Mutating a minibinder against a bacterial DUF3224 protein

The target is a bacterial DUF3224 domain-containing protein.

Target sequence: MMTRKSAFKITHWEEQDNEQWAGGKLTRTLATKEFTGELEGTAALEAIMLRLPGDDGVMSYVGVERIQCAIDGREGTFILTHHAEARRDERQATWKILPGSGTGGLTGIHGSGSITPDHDFILTYAFDEQ

Starting binder: SEEEEEARFFAAMRYFFVYDMVSGDQPEVLEEMEDLYQELLDGKISAKEFEKRLIEIMEKNFN

Computed backbone of the complex, before any changes:
């Protein structure tokens, strides 16, 4: 797999509609990004933050991020899925390239993403064998 | 109270989720958020006030 690093910035941030029910609360987030560096492009993120109260209270973050970019001389789009959970004593976060989401020069892309301690974006990816 | 402890848990988790989305190229925003989080940890502000001010930071910088 190849690893590529990019700086990014948020170009728009919006929280919408708080839905509440007996079991919890959710908030929708819309954001857009620009990437510069080894991956160059833009992204649109749609996410839901979920709060479930109680003794085993959970906060979760689920989102889809559509990335349009140039990377390693290839151009196209892919979806990066976001899933994070936080409980009292543990936190987990996973960013995955959704298999089958690649378009154009990114057809067959798969892998994962992460954020460095310095808040840079890391994409680790490969292409399906053809 | 249990309600306040729960509110502080959700506030802290919201902070971490939002903090990871802010760019390293905007260190003043990150520092403002870190300072605000320290006030929460120090007990200087309530969880409700913390979340209000966190949203204000985001709206000020990214609207």
């Amino acid at each position: 797999m190849m690893t590529r690093k990019s700086a990014f910035k948020i170009t728009h941030w919006e929280e919408q509609d708080n839905e509440q029910w007996a079991g919890g609360k959710l908030t929708r987030t819309l954001a857009t990004k620009e990437f510069t560096g080894e991956l160059e492009g833009t992204a649109a993120l749609e996410a839901i933050m979920l709060r479930l109260p109680g003794d085993d209270g959970v906060m979760s973050y689920v989102g889809v991020e559509r990335i349009q970019c140039a990377i390693d001389g290839r151009e196209g789009t892919f979806i990066l899925t976001h899933h994070a959970e936080a409980r009292r004593d543990e936190r987990q976060a996973t960013w995955k390239i959704l298999p089958g989401s690649g378009t154009g020069g990114l057809t067959g892309i798969h892998g994962s993403g992460s954020i460095t301690p310095d808040h840079d974006f890391i994409l680790t990816y490969a292409f399906d064998e053809q | 109270s249990e309600e306040e402890e729960e509110a502080r848990f959700f506030a802290a988790m919201r902070y971490f989720f939002v903090y990871d989305m802010v760019s390293g190229d905007q260190p003043e925003v990150l520092e403002e958020m870190e300072d605000l989080y320290q006030e929460l940890l120090d007990g200087k502000i309530s969880a409700k006030e913390f979340e209000k001010r966190l949203i204000e930071i985001m709206e000020k910088n990214f609207n």

Nothing here has been measured: every structure and every effect on binding is a computed prediction.

Problem: Binder Val18, in the first helix, rests against target Trp13. What does p.Val18Leu do?

Solution: The candidate is expected to be a stronger binder and becomes the parent, the design that further mutations build on. Leu18 keeps the contact, while binder Ile55 now also reaches target Trp13. The longer side chain probably fills out the hydrophobic packing around that ring.

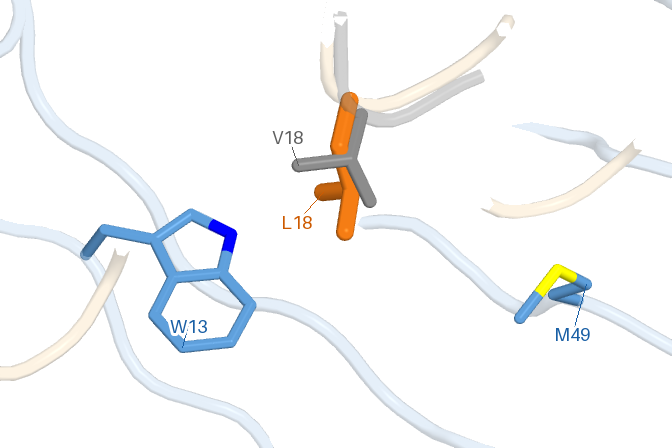
p.Val18Leu beside target Trp13 and Met49, with the old side chain gray, the new one orange and target residues blue. In every panel, a dashed line is a polar contact in that particular model; a bond that most other predictions lack is treated as absent in the text.

Problem: Binder Phe10 lies against target Arg51, Leu52, Pro53 and Met59, while Asp20 and Gly24 graze target His119. How do p.Phe10His, p.Asp20Glu and p.Gly24Glu fare together?

Solution: Binding is expected to be weaker, and the model cannot place the binder with confidence. Polar histidine may suit the largely nonpolar patch poorly, though any of the mutations could be responsible.

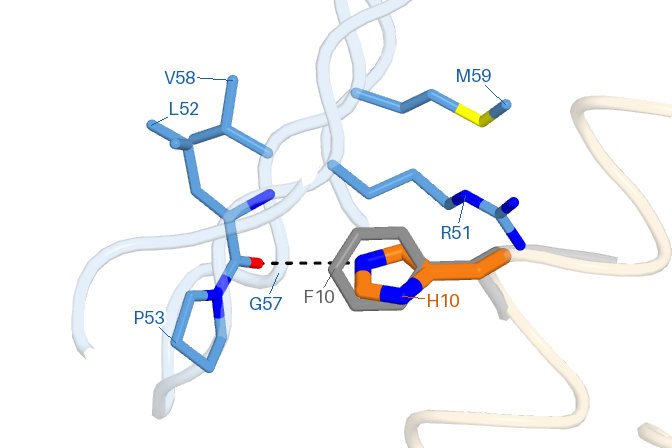
p.Phe10His with target Arg51, Leu52, Pro53 and Met59.

Problem: Binder Phe16 leans on target Arg91. In the following loop, Ser23 hydrogen-bonds to the backbone of target Phe8, and Asp25 brushes target Ala7. What comes of p.Phe16Lys, p.Ser23Gly and p.Asp25Gly?

Solution: A much stronger binder is expected, and all three are carried forward. The glycines touch the target only lightly, but binder Gln26 now meets target Lys9 and hydrogen-bonds to the backbone of Ile10. A more flexible loop may settle better along that strand. Lys16 sits near the like charge of target Arg91, so its contacts suggest no benefit of its own.

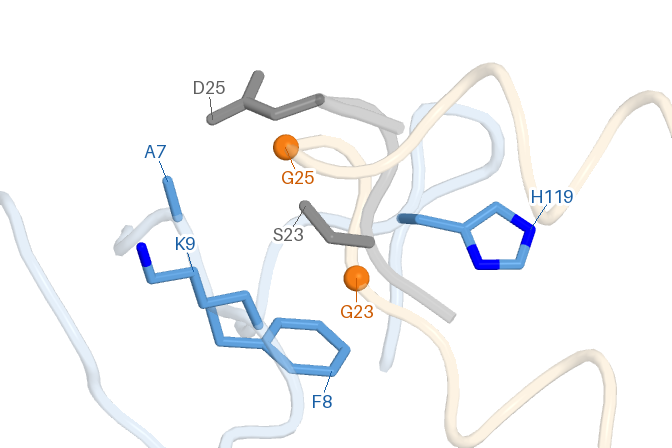
p.Ser23Gly and p.Asp25Gly near target Ala7, Phe8, Lys9 and His119.

Problem: Binder Lys16 neighbors target Arg91, Phe17 nestles among target Met49, Met59, Ser60, Tyr61 and Ala84, and Met58 touches target Trp13. What about p.Lys16Leu, p.Phe17Met and p.Met58Trp?

Solution: This candidate is expected to bind much more weakly, with no reliable pose. Losing the well-surrounded ring at 17 or crowding target Trp13 could each be costly.

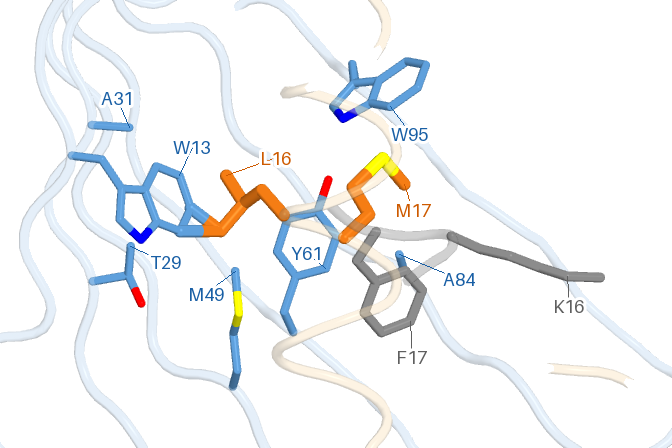
p.Phe17Met and p.Lys16Leu with target Trp13, Met49, Tyr61 and Ala84.

Problem: Binder Met13 contacts target Met59, Ala86 and Arg91, Leu18 contacts target Trp13, and Leu30, in the second helix, contacts target His119. What happens with p.Met13Phe, p.Leu18Phe and p.Leu30Asp?

Solution: The prediction is a much weaker binder whose position is uncertain. Two added rings may overfill the interface, and aspartate gives up leucine's nonpolar contact.

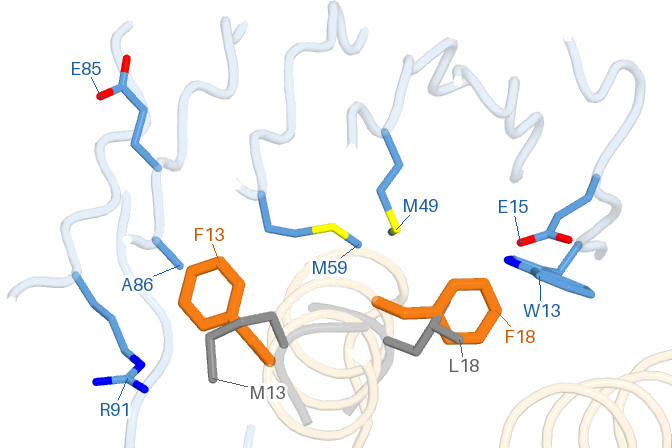
p.Met13Phe and p.Leu18Phe, overlaid on the parent's pose, with target Trp13, Met59, Ala86 and Arg91.

Problem: Binder Glu6 touches target Pro53 and hydrogen-bonds to the Gly54 backbone. Binder Tyr19 rests on target His119 and bonds to it through its own backbone, while Gly23 skims target Phe8, Lys9 and His119. How do p.Glu6Trp, p.Tyr19Ser and p.Gly23Val compare with the parent?

Solution: Much weaker binding is expected, and no dependable complex emerges. Tryptophan may fit the target loop poorly, and serine has no ring to lay against target His119.

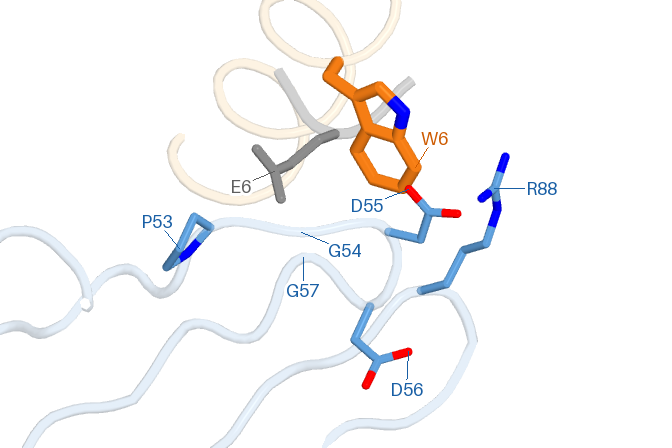
p.Glu6Trp beside target Pro53, Gly54 and Arg88.

Problem: Binder Met13 lies against target Met59, Ala86 and Arg91. What does p.Met13Phe do alone?

Solution: It is expected to make a weaker binder. Phe13 reaches target Met49, Ser60, Tyr61 and Ala84, while binder Phe17 loses target Met59 and Ala84 and picks up Thr29. The two rings appear to compete for one pocket, so a side chain can gain contacts at its neighbor's expense.

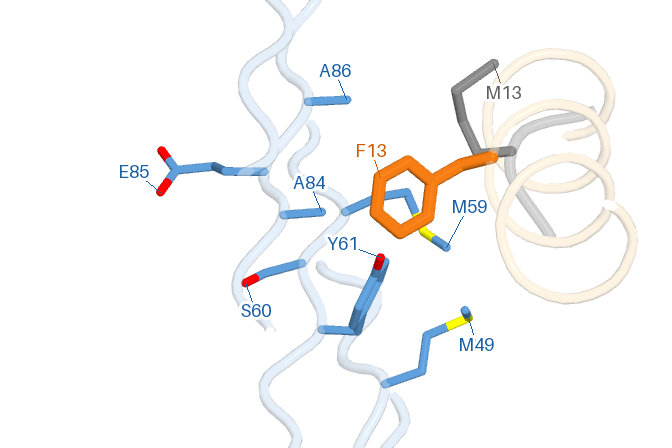
p.Met13Phe among target Met49, Met59, Tyr61, Ala84 and Ala86.

Problem: Binder Phe17 occupies the pocket around target Tyr61, Gly23 skims target Phe8 and Lys9, and the terminal Asn63 hydrogen-bonds to the backbone of target Trp13. What follows from p.Phe17Val, p.Gly23Leu and p.Asn63Ala?

Solution: The candidate is expected to be a much weaker binder and cannot be placed reliably. Valine probably leaves the pocket underfilled, although the other mutations may contribute.

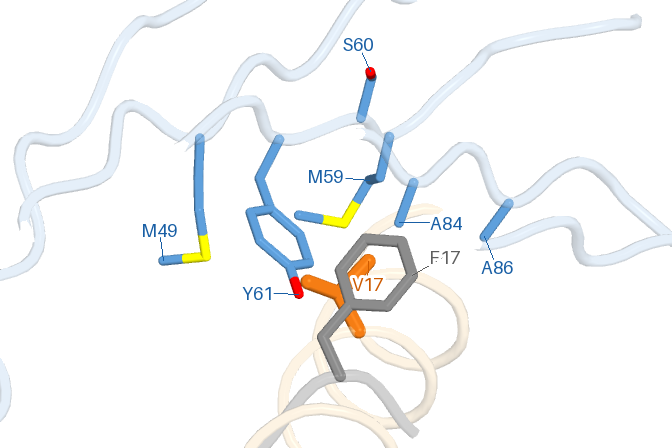
p.Phe17Val with target Met49, Met59, Tyr61 and Ala84.

Problem: Binder Phe10 covers target Arg51, Pro53 and Met59. Binder Gly23 passes close to target Phe8, and Gln26 holds target Lys9 and Ile10. What is the effect of p.Phe10His, p.Gly23Pro and p.Gln26Met?

Solution: Predicted binding is much weaker. His10 loses target Pro53. Pro23 presses on target Phe8, Lys9 and Ile10, but Met26 makes no lasting contact. The new packing may not make up for the missing hydrogen bond and the reduced coverage at 10.

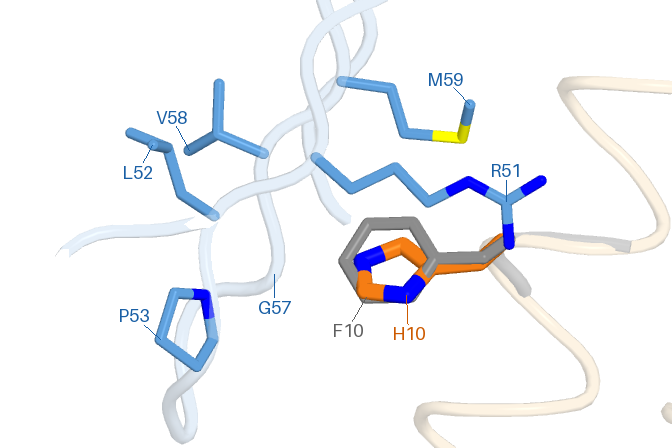
p.Phe10His against target Arg51, Pro53 and Met59.

Problem: Binder Arg14 forms a salt bridge with target Glu15 and lies along Met49 and Met59, close to the positive Arg51. Binder Leu18 touches target Trp13, and Met33 has no regular partner. What do p.Arg14Asp, p.Leu18Val and p.Met33Leu bring?

Solution: They are expected to give a much weaker binder. Asp14 pairs with target Arg51 but gives up Glu15 and both methionines, suggesting that arginine's long stem matters as well as its charge. Val18 undoes the earlier gain, and binder Ile55 loses target Trp13. Leu33 stays out of the interface.

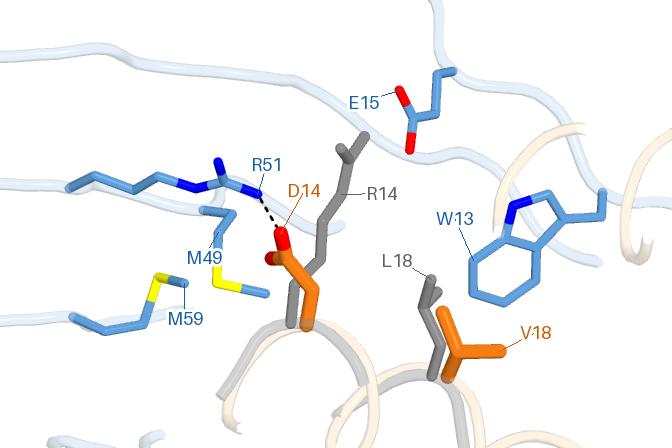
p.Arg14Asp and p.Leu18Val with target Trp13, Glu15, Met49 and Arg51.

Problem: Binder Phe9 rests on target Ala86, Arg87 and Arg88, and Leu18 on target Trp13. Binder Glu51, in the third helix, pairs with target Arg51. How do p.Phe9Leu, p.Leu18Phe and p.Glu51Asp work out?

Solution: A much weaker binder is the expectation. Leu9 retains only target Arg88, Phe18 still meets target Trp13, and Asp51 loses the salt bridge. The shorter side chains at 9 and 51 seem to lack the necessary reach.

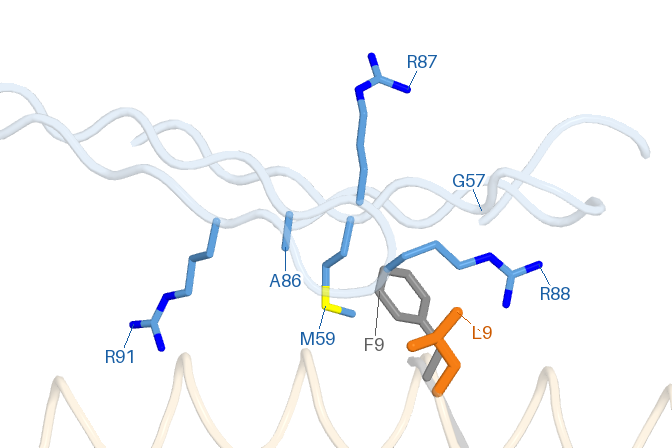
p.Phe9Leu near target Ala86, Arg87 and Arg88.

Problem: Binder Glu6 engages target Pro53 and Gly54, Gln26 engages target Lys9 and Ile10, and Glu59 grazes target Trp13. What results from p.Glu6Gln, p.Gln26Asn and p.Glu59Asn?

Solution: The candidate is expected to be a stronger binder and takes over as parent. All three positions keep their contacts. Binder Gly24 gains a backbone hydrogen bond with target Phe8 and binder Phe62 reaches target His12, though binder Asn63 loses its bond to target Trp13. A better-seated loop or the removal of two negative charges could explain the gain.

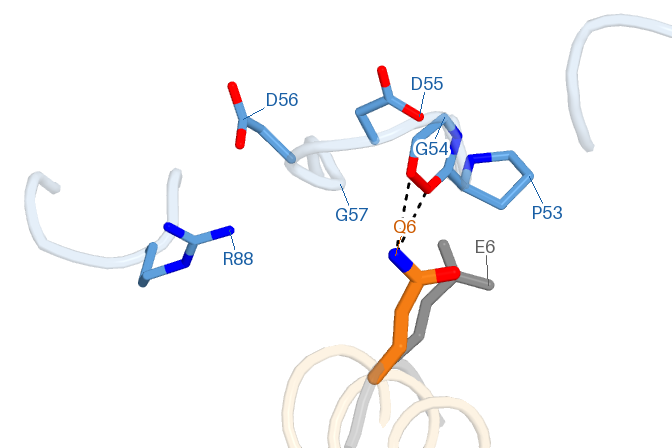
p.Glu6Gln beside target Pro53, Gly54 and Asp55.

Problem: Binder Gly24 makes backbone hydrogen bonds with both target Phe8 and His119. What does p.Gly24Val change?

Solution: This single mutation is expected to weaken binding greatly. Both bonds survive and Val24 adds packing with target Ala7 and His119, though binder Met21 loses target Tyr61. The contacts hardly account for so large a drop. The loop may need a backbone shape that glycine adopts easily and branched valine resists.

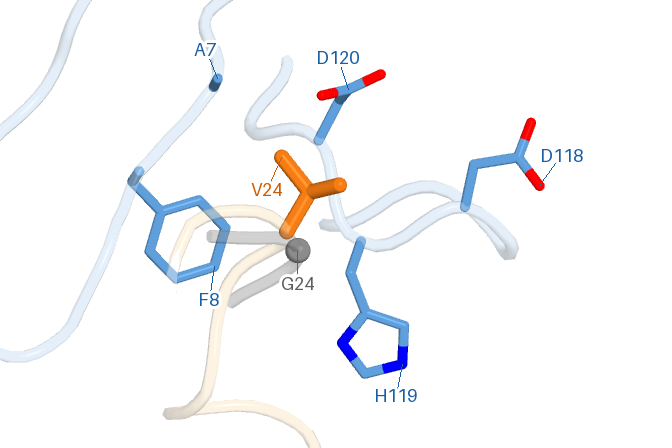
p.Gly24Val with target Ala7, Phe8 and His119.

Problem: Binder Asn59 only brushes target Trp13. Does p.Asn59Asp matter?

Solution: It is expected to give a weaker binder. The contacts are unchanged and offer no explanation. Since the side chains are nearly the same shape, the negative charge is a plausible cause.

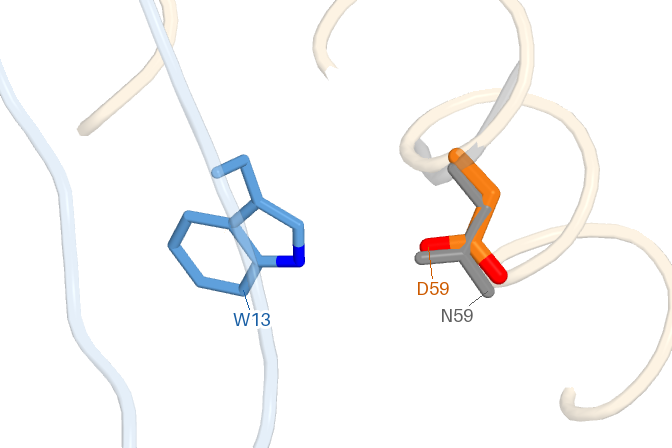
p.Asn59Asp next to target Trp13.

Problem: Binder Glu2 and Lys48 make no consistent target contact, whereas Phe62 touches target Ile10, His12 and Trp13, with backbone hydrogen bonds to the latter two. What about p.Glu2Lys, p.Lys48Glu and p.Phe62Leu?

Solution: Expected binding is about the same, and the parent stays. Lys2 and Glu48 remain clear of the target. Leu62 loses target His12 but keeps Ile10 and Trp13, which may be the contacts that count.

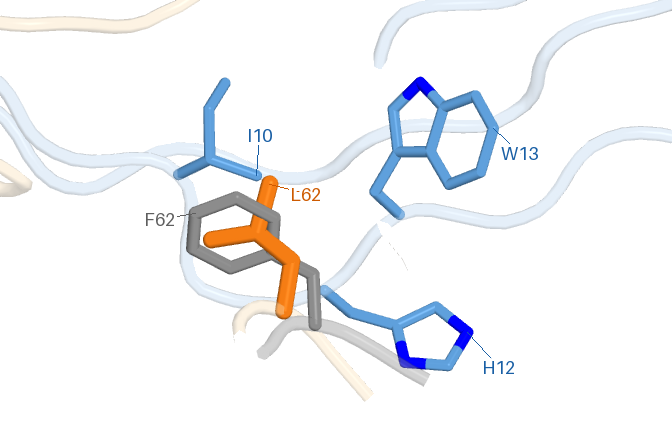
p.Phe62Leu with target Ile10, His12 and Trp13.

Problem: Binder Glu2 and Ala12 lack steady partners, and Phe62 lies over target Ile10, His12 and Trp13. How does the combination of p.Glu2Lys, p.Ala12Val and p.Phe62Leu behave?

Solution: It is expected to be neither a stronger nor a weaker binder, so it is not kept. Lys2 forms a salt bridge with target Asp55, Val12 finds no partner, and Leu62 again drops target His12. An exposed salt bridge may add little because water competes for both charges.

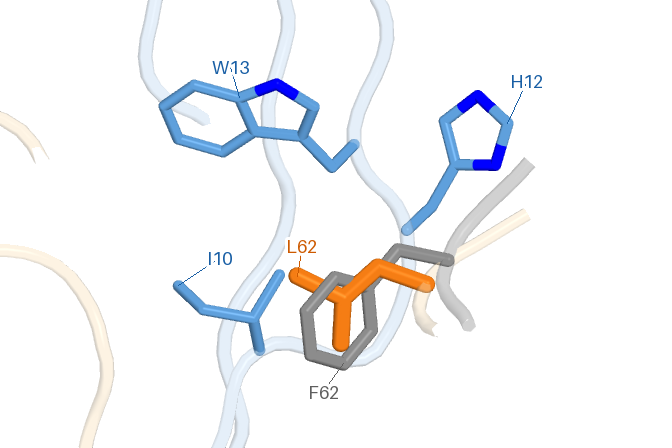
p.Phe62Leu alongside target Ile10, His12 and Trp13.

Problem: Binder Phe9 meets target Ala86 and Arg87, Phe10 spans target Arg51, Pro53, Gly57 and Met59, and Asp20 grazes target Phe8, Ile115 and His119. What happens with p.Phe9Trp, p.Phe10Leu and p.Asp20Lys?

Solution: The model expects a much weaker binder and settles on no convincing pose. Resizing both rings may spoil their fit, though the charge reversal cannot be excluded.

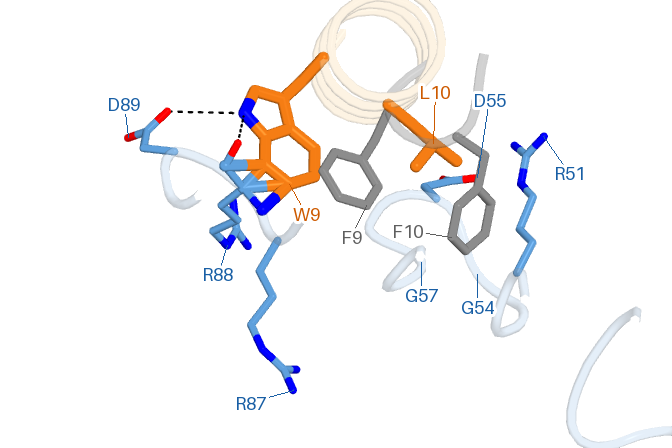
p.Phe10Leu and p.Phe9Trp near target Arg51, Gly57, Arg87 and Arg88.

Problem: Binder Phe9 sits on target Ala86 and Arg87, Leu30 on target His119, and Ile55 on target Trp13. What do p.Phe9Leu, p.Leu30Ile and p.Ile55Val do?

Solution: Together they are expected to bind much more weakly. Leu9 again touches only target Arg88, Ile30 keeps target His119, and Val55 just skims target Trp13 and Glu15. Even these conservative swaps probably loosen the packing.

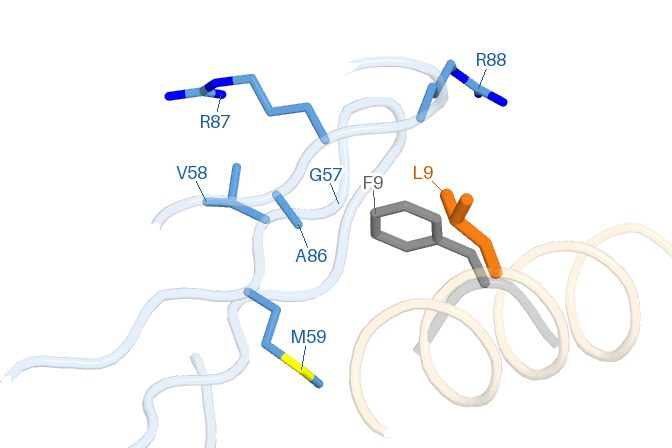
p.Phe9Leu with target Ala86, Arg87 and Arg88.

Problem: Binder Gly23 brushes target Phe8, Lys9 and His119, Asn26 holds target Lys9 and the Ile10 backbone, and Asn59 grazes target Trp13. What is the result of p.Gly23Pro, p.Asn26Met and p.Asn59Glu?

Solution: This candidate is expected to be a weaker binder. Pro23 gains packing along target Phe8, Lys9 and Ile10, and Glu59 against target Trp13, but Met26 disengages. The lost hydrogen bond and the restored negative charge are both plausible costs.

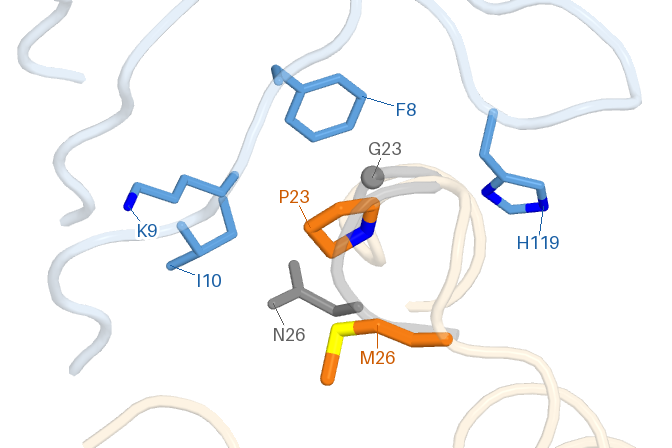
p.Gly23Pro and p.Asn26Met with target Phe8, Lys9, Ile10 and His119.

The best design carries p.Glu6Gln, p.Phe16Lys, p.Val18Leu, p.Ser23Gly, p.Asp25Gly, p.Gln26Asn and p.Glu59Asn. It is expected to be a much stronger binder than the starting design, and its interface is predicted with confidence.

Final binder: SEEEEQARFFAAMRYKFLYDMVGGGNPEVLEEMEDLYQELLDGKISAKEFEKRLIEIMNKNFN

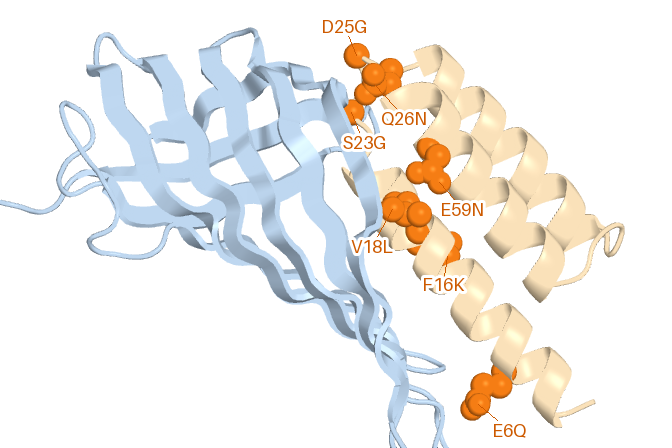
The final complex, with the target pale blue, the binder pale orange and side chains that differ from the start as orange spheres.

The predictions favor a closely fitted hydrophobic face on the binder's first helix: phenylalanine at 9, 10 and 17 over the target surface around Pro53, Met59, Tyr61 and Ala86, with flexible methionine at 13. Around target Trp13 they favor binder Leu18, Ile55 and Met58, with phenylalanine or leucine at 62. Binder Tyr19 and Leu30 cover target His119, while the long side chains of binder Arg14 and Glu51 reach target Glu15 and Arg51. In the binder's loop, the preference is for glycines at 23 to 25 and an amide side chain at 26, hydrogen-bonding along the target strand from Phe8 to Ile10.

The clearest things to avoid, each tested alone, are phenylalanine at binder position 13, valine at 18 or 24, and aspartate at 59. Shrinking the rings at 9, 10 or 17 also looks unfavorable for predicted binding, though that evidence comes only from combined mutations.